# Side-chain swaps in a nanobody designed against bacterial shikimate kinase

The target is a bacterial shikimate kinase. The binding site lies mainly near its C-terminus, where a strand leads through a loop into the last helix.

Target sequence: MGGPPGPPRPAGGGFADARRLDRRRRLPHDAVMQLIFLYGPPASGKLTVARALAERTGFAVFHNHLIVDAVGAVFPFGSAPFVRLRESFWHETLVEAARADRSTIFTFAPEPTVTAGFAQRIQHAVNAEGGTVVFVRLTLADAIQDQRIAAADRAAFGKLRSLPLLHDLRSQFAAAEAAMPAARLTIDTGMVAPADAAQMIAASL

Starting nanobody: QVQLQESGGGLVQAGGSLRLSCAASGSSIANDVAGWYRQAPGKQREFVAISTVRQNDLAGSVKGRFTISRDNAKNTVYLQMNSLEPEDTAVYYCNVNDSRGQYWGQGTQVTVSA

This is the structural model for those sequences.
Amino acid sequence: MGGPPGPPRPAGGGFADARRLDRRRRLPHDAVMQLIFLYGPPASGKLTVARALAERTGFAVFHNHLIVDAVGAVFPFGSAPFVRLRESFWHETLVEAARADRSTIFTFAPEPTVTAGFAQRIQHAVNAEGGTVVFVRLTLADAIQDQRIAAADRAAFGKLRSLPLLHDLRSQFAAAEAAMPAARLTIDTGMVAPADAAQMIAASL
Amino acid sequence: QVQLQESGGGLVQAGGSLRLSCAASGSSIANDVAGWYRQAPGKQREFVAISTVRQNDLAGSVKGRFTISRDNAKNTVYLQMNSLEPEDTAVYYCNVNDSRGQYWGQGTQVTVSA
Repeated sequence: MGGPPGPPRPAGGGFADARRLDRRRRLPHDAVMQLIFLYGPPASGKLTVARALAERTGFAVFHNHLIVDAVGAVFPFGSAPFVRLRESFWHETLVEAARADRSTIFTFAPEPTVTAGFAQRIQHAVNAEGGTVVFVRLTLADAIQDQRIAAADRAAFGKLRSLPLLHDLRSQFAAAEAAMPAARLTIDTGMVAPADAAQMIAASL
Repeated sequence: QVQLQESGGGLVQAGGSLRLSCAASGSSIANDVAGWYRQAPGKQREFVAISTVRQNDLAGSVKGRFTISRDNAKNTVYLQMNSLEPEDTAVYYCNVNDSRGQYWGQGTQVTVSA
């Protein structure tokens, strides 16, 4: 997992203006904190693309399952406390990244257990801290998704590996994706390798 | 909605040059992400070049030989291909991304003979 490169940022002094100034100081090619909100359906290669993008940009990688796994150690998936804590930790981590001027790649799978409007709330919160959110959509033809789910190293507990379950949920995934904010870039990962996708994303920043 | 038309392909000897054009119609692409992909027979489509409002970039296999550029007045994206090699033989596709999705051209054939 790549971390942000470069020198330490100057310490802020005083009030909100000092914090705004610190948030605007970045590595030479980007003066504004960026959150890359990388989303797509199961098996679309989100984490693989995110890691390749981190190698090119030095941005931190915050994949959604880091929090899902932490909260899931205590609360059943989909339970009320699971949903509240998952979204709270996602939200607070990303807001703090914006406050600290730490550009970050967040991988996300739109799906029905996520509270409506979550992505819009993140965009608003990051914008309020002086950052910018860049939405990047990964897509994958259904047939290729089926092949990847059936064949992939997705046998680990909790991962979606069942074709009948995937097919039952597909319309719900599509509906959740339709509710996402407009993407800067949409990449079909059945046609575009992860390194190429990362190169395309980096050039669009 | 954007419609894309590629042109400029053809047959060329190794070491030669071609310039591909991708003319867009329907709306301006000046603020959109545009790029070139290629597909050789029996292979997957692969990335060649991308042009954004911030910068251009190229796949490693073509860096130093190919250049991507835009002419916003003509609503057109170009791929200049120099020092062509037989492995550059492929159908070349133009791609544009805007806020609504991706658009592809129908492709133009480039054939590089030894």

All structures and binding effects described here are computed; none is measured. Numbering runs sequentially along each chain and follows no antibody scheme.

At the start, binder Val33 (CDR1) and Asn97 (CDR3) meet the target strand at Leu185. Framework residues Tyr37 and Phe47 lie against the helix around target Met200, and CDR2 follows it from Gln199 to the chain's end. Each design is made from, and compared with, the baseline, meaning the best design so far.

## Gln102 to Leu

With Gln102 changed to Leu, predicted affinity for the target decreases. This CDR3 glutamine only grazes target Thr186, Ile187 and Asp188. The leucine variant cannot be placed reliably on the target, so contacts offer no explanation. The swap is dropped.

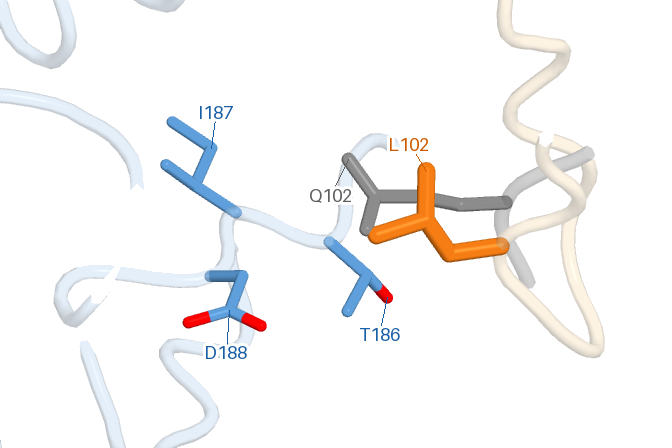
Gln102 to Leu, with the old side chain gray, the new one orange, and target Thr186, Ile187 and Asp188 blue. These views use one predicted model apiece and draw its polar contacts as dashes; the text counts only contacts that most of the models share.

## Ser99 to Gly

Ser99 to Gly is predicted to make the nanobody a far stronger binder. In CDR3, serine merely brushes target Ala182 and Ala183, whereas the glycine backbone hydrogen-bonds to Thr186. Binder Gln102 also gains a bond to the target Asp188 backbone, although Tyr37 and Phe47 lose contact with target Met200. Glycine's flexibility may let the loop settle along the strand. This design becomes the baseline.

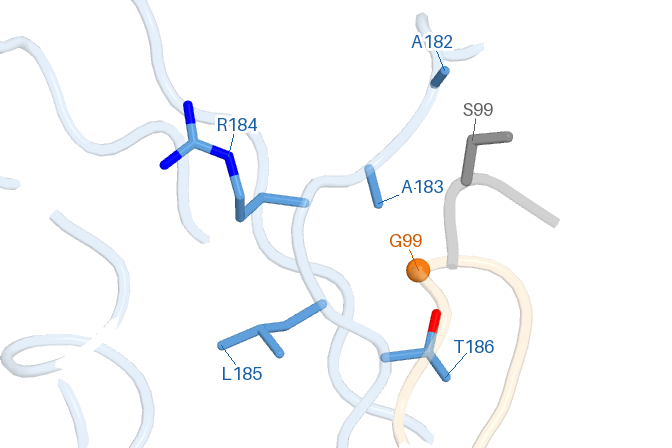
Ser99 to Gly, beside target residues Ala182 through Thr186.

## Thr52 to Ser and Asn97 to Leu

Carrying Thr52 to Ser and Asn97 to Leu, the nanobody is expected to bind much less well than the baseline. In CDR2, Ser52 keeps the hydrogen bond to the target Ala203 backbone but loses contact with Ser204. Leu97 reaches target Met200 but cannot make asparagine's bond to the Thr186 backbone. Binder Phe47 also lets go of target Asp196. Either swap could be responsible, and neither is kept.

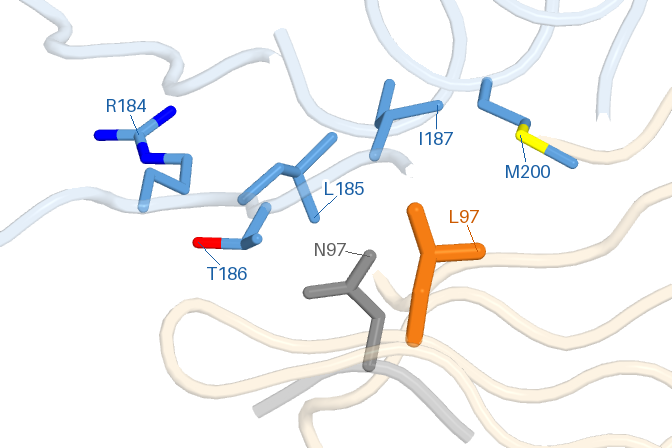
Asn97 to Leu, with target Leu185, Thr186 and Met200.

## Asn97 to Asp and Gln102 to Asp

Against the baseline, aspartate in place of both Asn97 and Gln102 gives far worse computed binding. The original amides bond to the target backbone at Thr186 and Asp188, and the variant has no dependable bound structure. Aspartate adds charge and cannot donate a side-chain hydrogen bond, which may matter at either position. Both swaps are discarded.

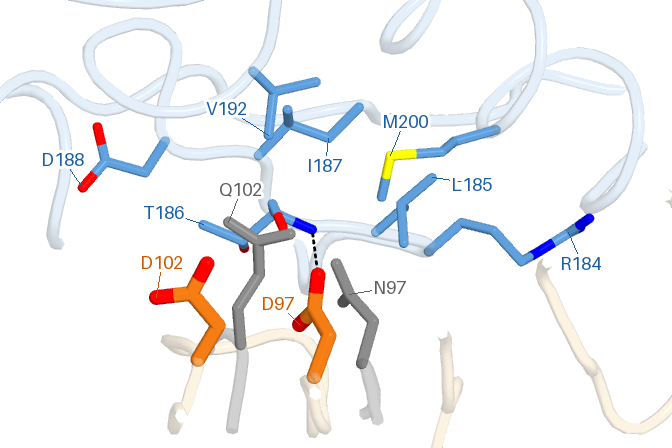
Asn97 to Asp and Gln102 to Asp, along target Arg184 through Asp188.

## Asp57 to Ser

Introduced into the baseline, Asp57 to Ser sharply impairs predicted binding. This CDR2 residue still hydrogen-bonds to target Gln199 but no longer rests against it. Losing a negative charge near target Arg26 and Arg56 may also contribute. Asp57 stays.

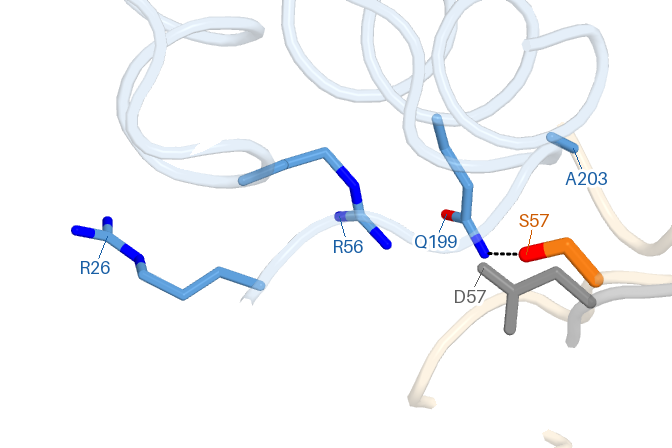
Asp57 to Ser, with target Arg26, Arg56 and Gln199.

## Asp57 to Leu

When Asp57 becomes Leu, affinity is expected to fall steeply. No reliable complex emerges, but a leucine side chain can supply neither aspartate's charge nor its hydrogen bond to target Gln199, which plausibly explains the loss. The baseline stands.

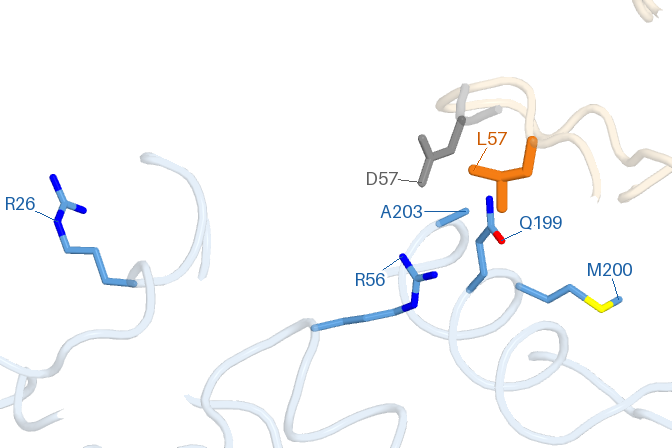
Asp57 to Leu, with target Arg26, Arg56, Gln199 and Met200.

## Gln55 to Arg and Leu58 to Tyr

Together, Gln55 to Arg and Leu58 to Tyr render modelled binding stronger. Gln55 bonds to the backbone of target Ala203, while Arg55 bonds to both Ala202 and Ala203. Arginine generally suits the exposed carbonyls at a helix's C-terminal end. Tyr58 keeps leucine's backbone bond to target Gln199. The visible gain is at position 55, but neither CDR2 swap is tested alone. Both enter the baseline.

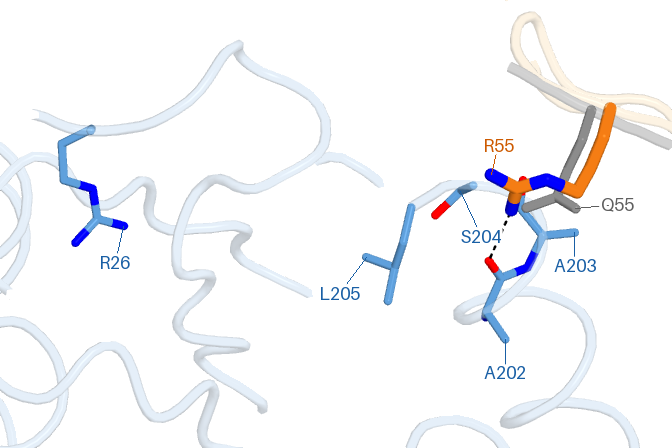
Gln55 to Arg, beside target Ala202 through Leu205.

## Gly101 to Arg

Bearing Gly101 to Arg, the nanobody is essentially unchanged in predicted binding. Either CDR3 residue only skims target Thr186, and a new bond from the binder's Arg100 backbone to target Arg137 brings no evident benefit. Gly101 is retained.

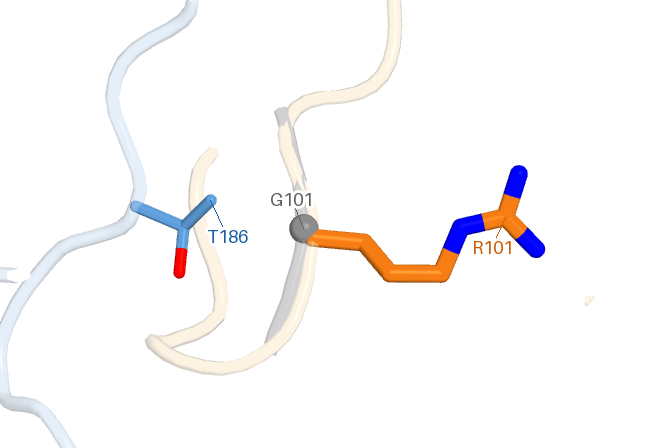
Gly101 to Arg, near target Thr186.

## Gln102 to His

Compared with the baseline, the Gln102 to His design is computed to bind far worse. Histidine leans on target Asp188 but loses glutamine's hydrogen bond to its backbone, perhaps because the rigid ring cannot adopt the same geometry. The bond from binder Arg100 to target Arg137 appears again without compensating. The swap is dropped.

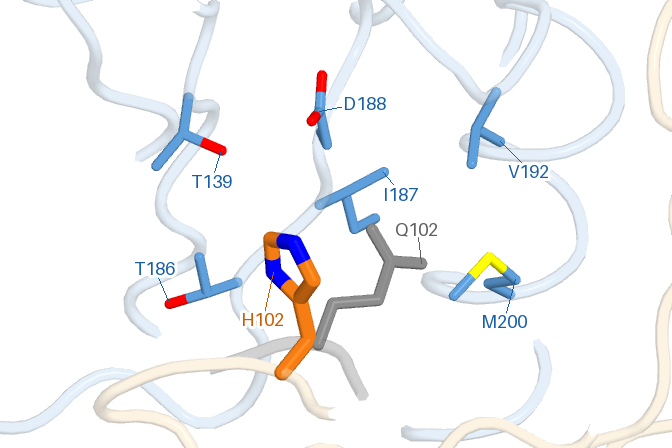
Gln102 to His, with target Ile187, Asp188, Val192 and Met200.

## Gln102 to Met

Placed in the baseline, Gln102 to Met boosts predicted binding. Methionine gives up the bond to the target Asp188 backbone and instead nestles against Ile187, Asp188, Val192 and Met200. Covering this largely hydrophobic patch between strand and helix apparently outweighs the lost bond. Met102 is carried forward.

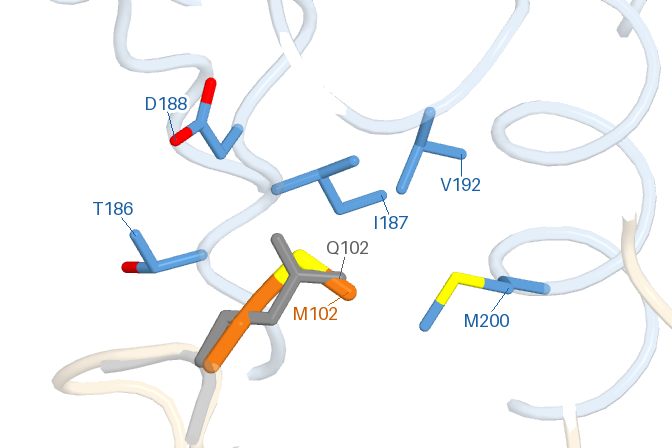
Gln102 to Met, with target Ile187, Asp188, Val192 and Met200.

## Ile50 to Trp

With Ile50 replaced by Trp, computed affinity drops greatly. Both CDR2 side chains contact target Met200, but with tryptophan, binder Thr52 loses its bond to target Ala203 and its contact with Ser204. The bulky ring probably disturbs how CDR2 sits on the helix. Ile50 stays.

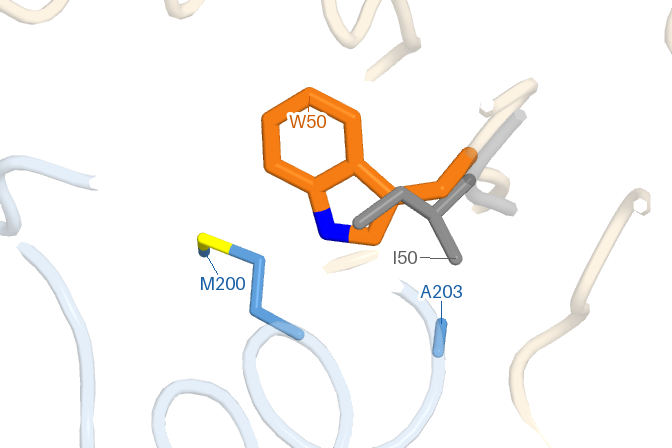
Ile50 to Trp, with target Met200 and Ala203.

## Met102 to Leu

Met102 to Leu is predicted to leave the nanobody a much weaker binder. Methionine's close fit gives way to glancing contact with target Thr186, Asp188 and Val192. Binder Arg55 and Tyr58 also lose their bonds to target Ala203 and Gln199, respectively. Shorter, branched leucine seems unable to reach into the patch, despite being hydrophobic. Met102 remains.

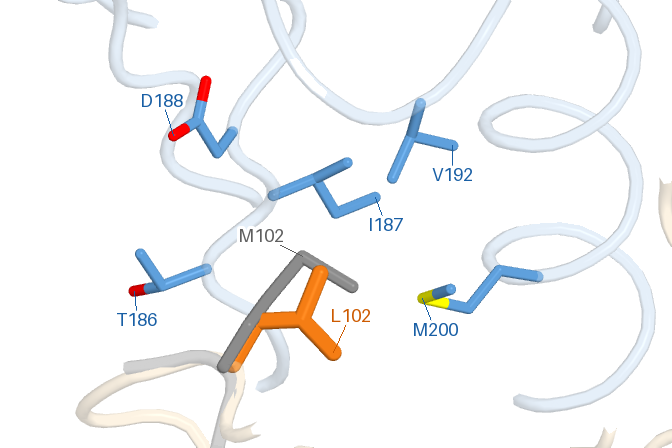
Met102 to Leu, with target Thr186, Asp188, Val192 and Met200.

## Thr52 to Val

Carrying Thr52 to Val, the nanobody is severely impaired in modelled binding. Valine resembles threonine in shape and still touches target Ala203 and Ser204, but it has no hydroxyl to bond with the Ala203 backbone. Binder Arg54 also loses its hold on target Leu205, suggesting that the hydroxyl helps position the loop. The swap is discarded.

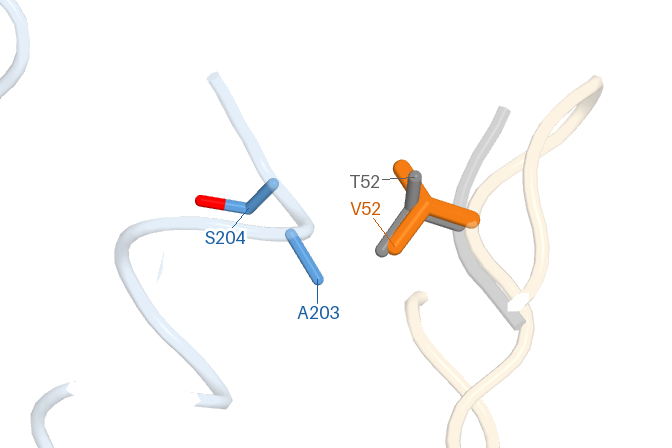
Thr52 to Val, with target Ala203 and Ser204.

## Arg100 to Ser

Set against the baseline, Arg100 to Ser is about equivalent in predicted binding. Both CDR3 residues make only marginal contact with target Arg137 and Thr186, so arginine's length and charge appear dispensable. The baseline keeps Arg100.

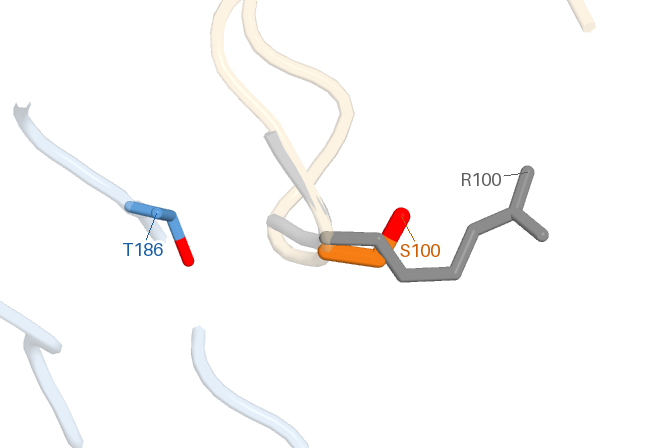
Arg100 to Ser, near target Thr186.

## Asp98 to Trp

Swapped into the baseline, Asp98 to Trp is expected to weaken binding greatly. Aspartate hardly reaches target Arg184, and tryptophan finds no lasting contact. The effect may be indirect: despite new contacts elsewhere in CDR3, neighbouring Gly99 loses its backbone bond to target Thr186. Asp98 stays.

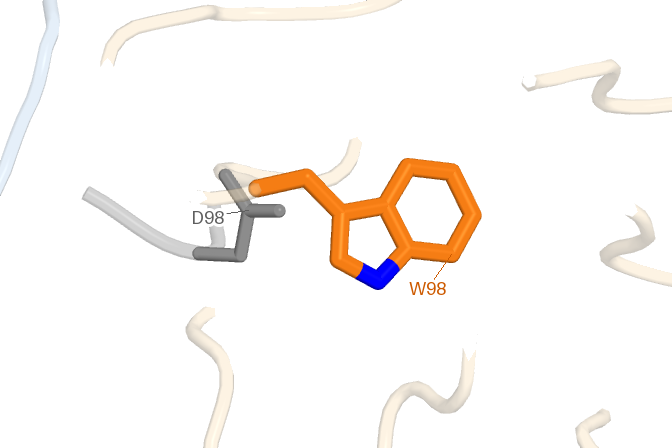
Asp98 to Trp, with no target residue close enough to be drawn.

## Arg100 to Pro

When Arg100 becomes Pro, predicted affinity stays roughly level. Arginine's light contacts with target Arg137 and Thr186 become hydrogen bonds through the proline backbone. Binder Gly99 also pairs backbone to backbone with target Thr186, and binder Trp104 meets target Val192. The contacts do not explain why these additions bring no gain. The swap is not adopted.

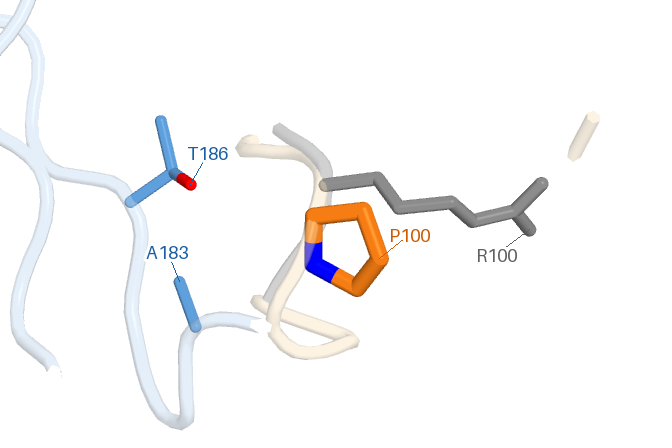
Arg100 to Pro, with target Ala183 and Thr186.

## What this target wants from a binder

The best design overall carries Gln55 to Arg, Leu58 to Tyr, Ser99 to Gly and Gln102 to Met. It is predicted to bind far better than the starting nanobody, and its interface is modelled with confidence.

Final nanobody: QVQLQESGGGLVQAGGSLRLSCAASGSSIANDVAGWYRQAPGKQREFVAISTVRRNDYAGSVKGRFTISRDNAKNTVYLQMNSLEPEDTAVYYCNVNDGRGMYWGQGTQVTVSA

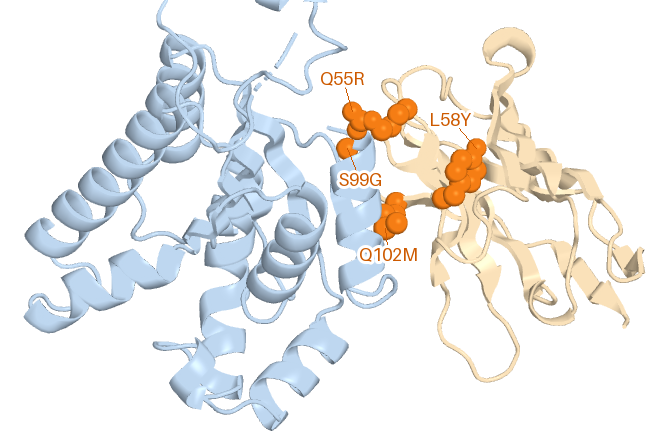
The whole final complex, with the target pale blue, the binder pale orange and side chains that differ from the start as orange spheres.

Along the target strand, the predictions favor a CDR3 that hydrogen-bonds to Thr186, here through Asn97 and the backbone of Gly99. At binder position 102, they favor flexible, unbranched methionine, which reaches target Ile187, Val192 and Met200.

Along the helix, they favor a CDR2 with moderately sized Ile50 on target Met200, the Thr52 hydroxyl at target Ala203, and acidic Asp57 at target Gln199. Arg55 and Tyr58 are favored as a pair. Framework Tyr37, Arg45 and Phe47 extend the interface, though alternatives there are untested.

The predictions disfavor tryptophan at binder positions 50 and 98, valine at 52, serine or leucine at 57, and leucine or histidine at 102, as well as both double swaps that remove Asn97. Positions 100 and 101 tolerate the swaps tried but gain nothing from them.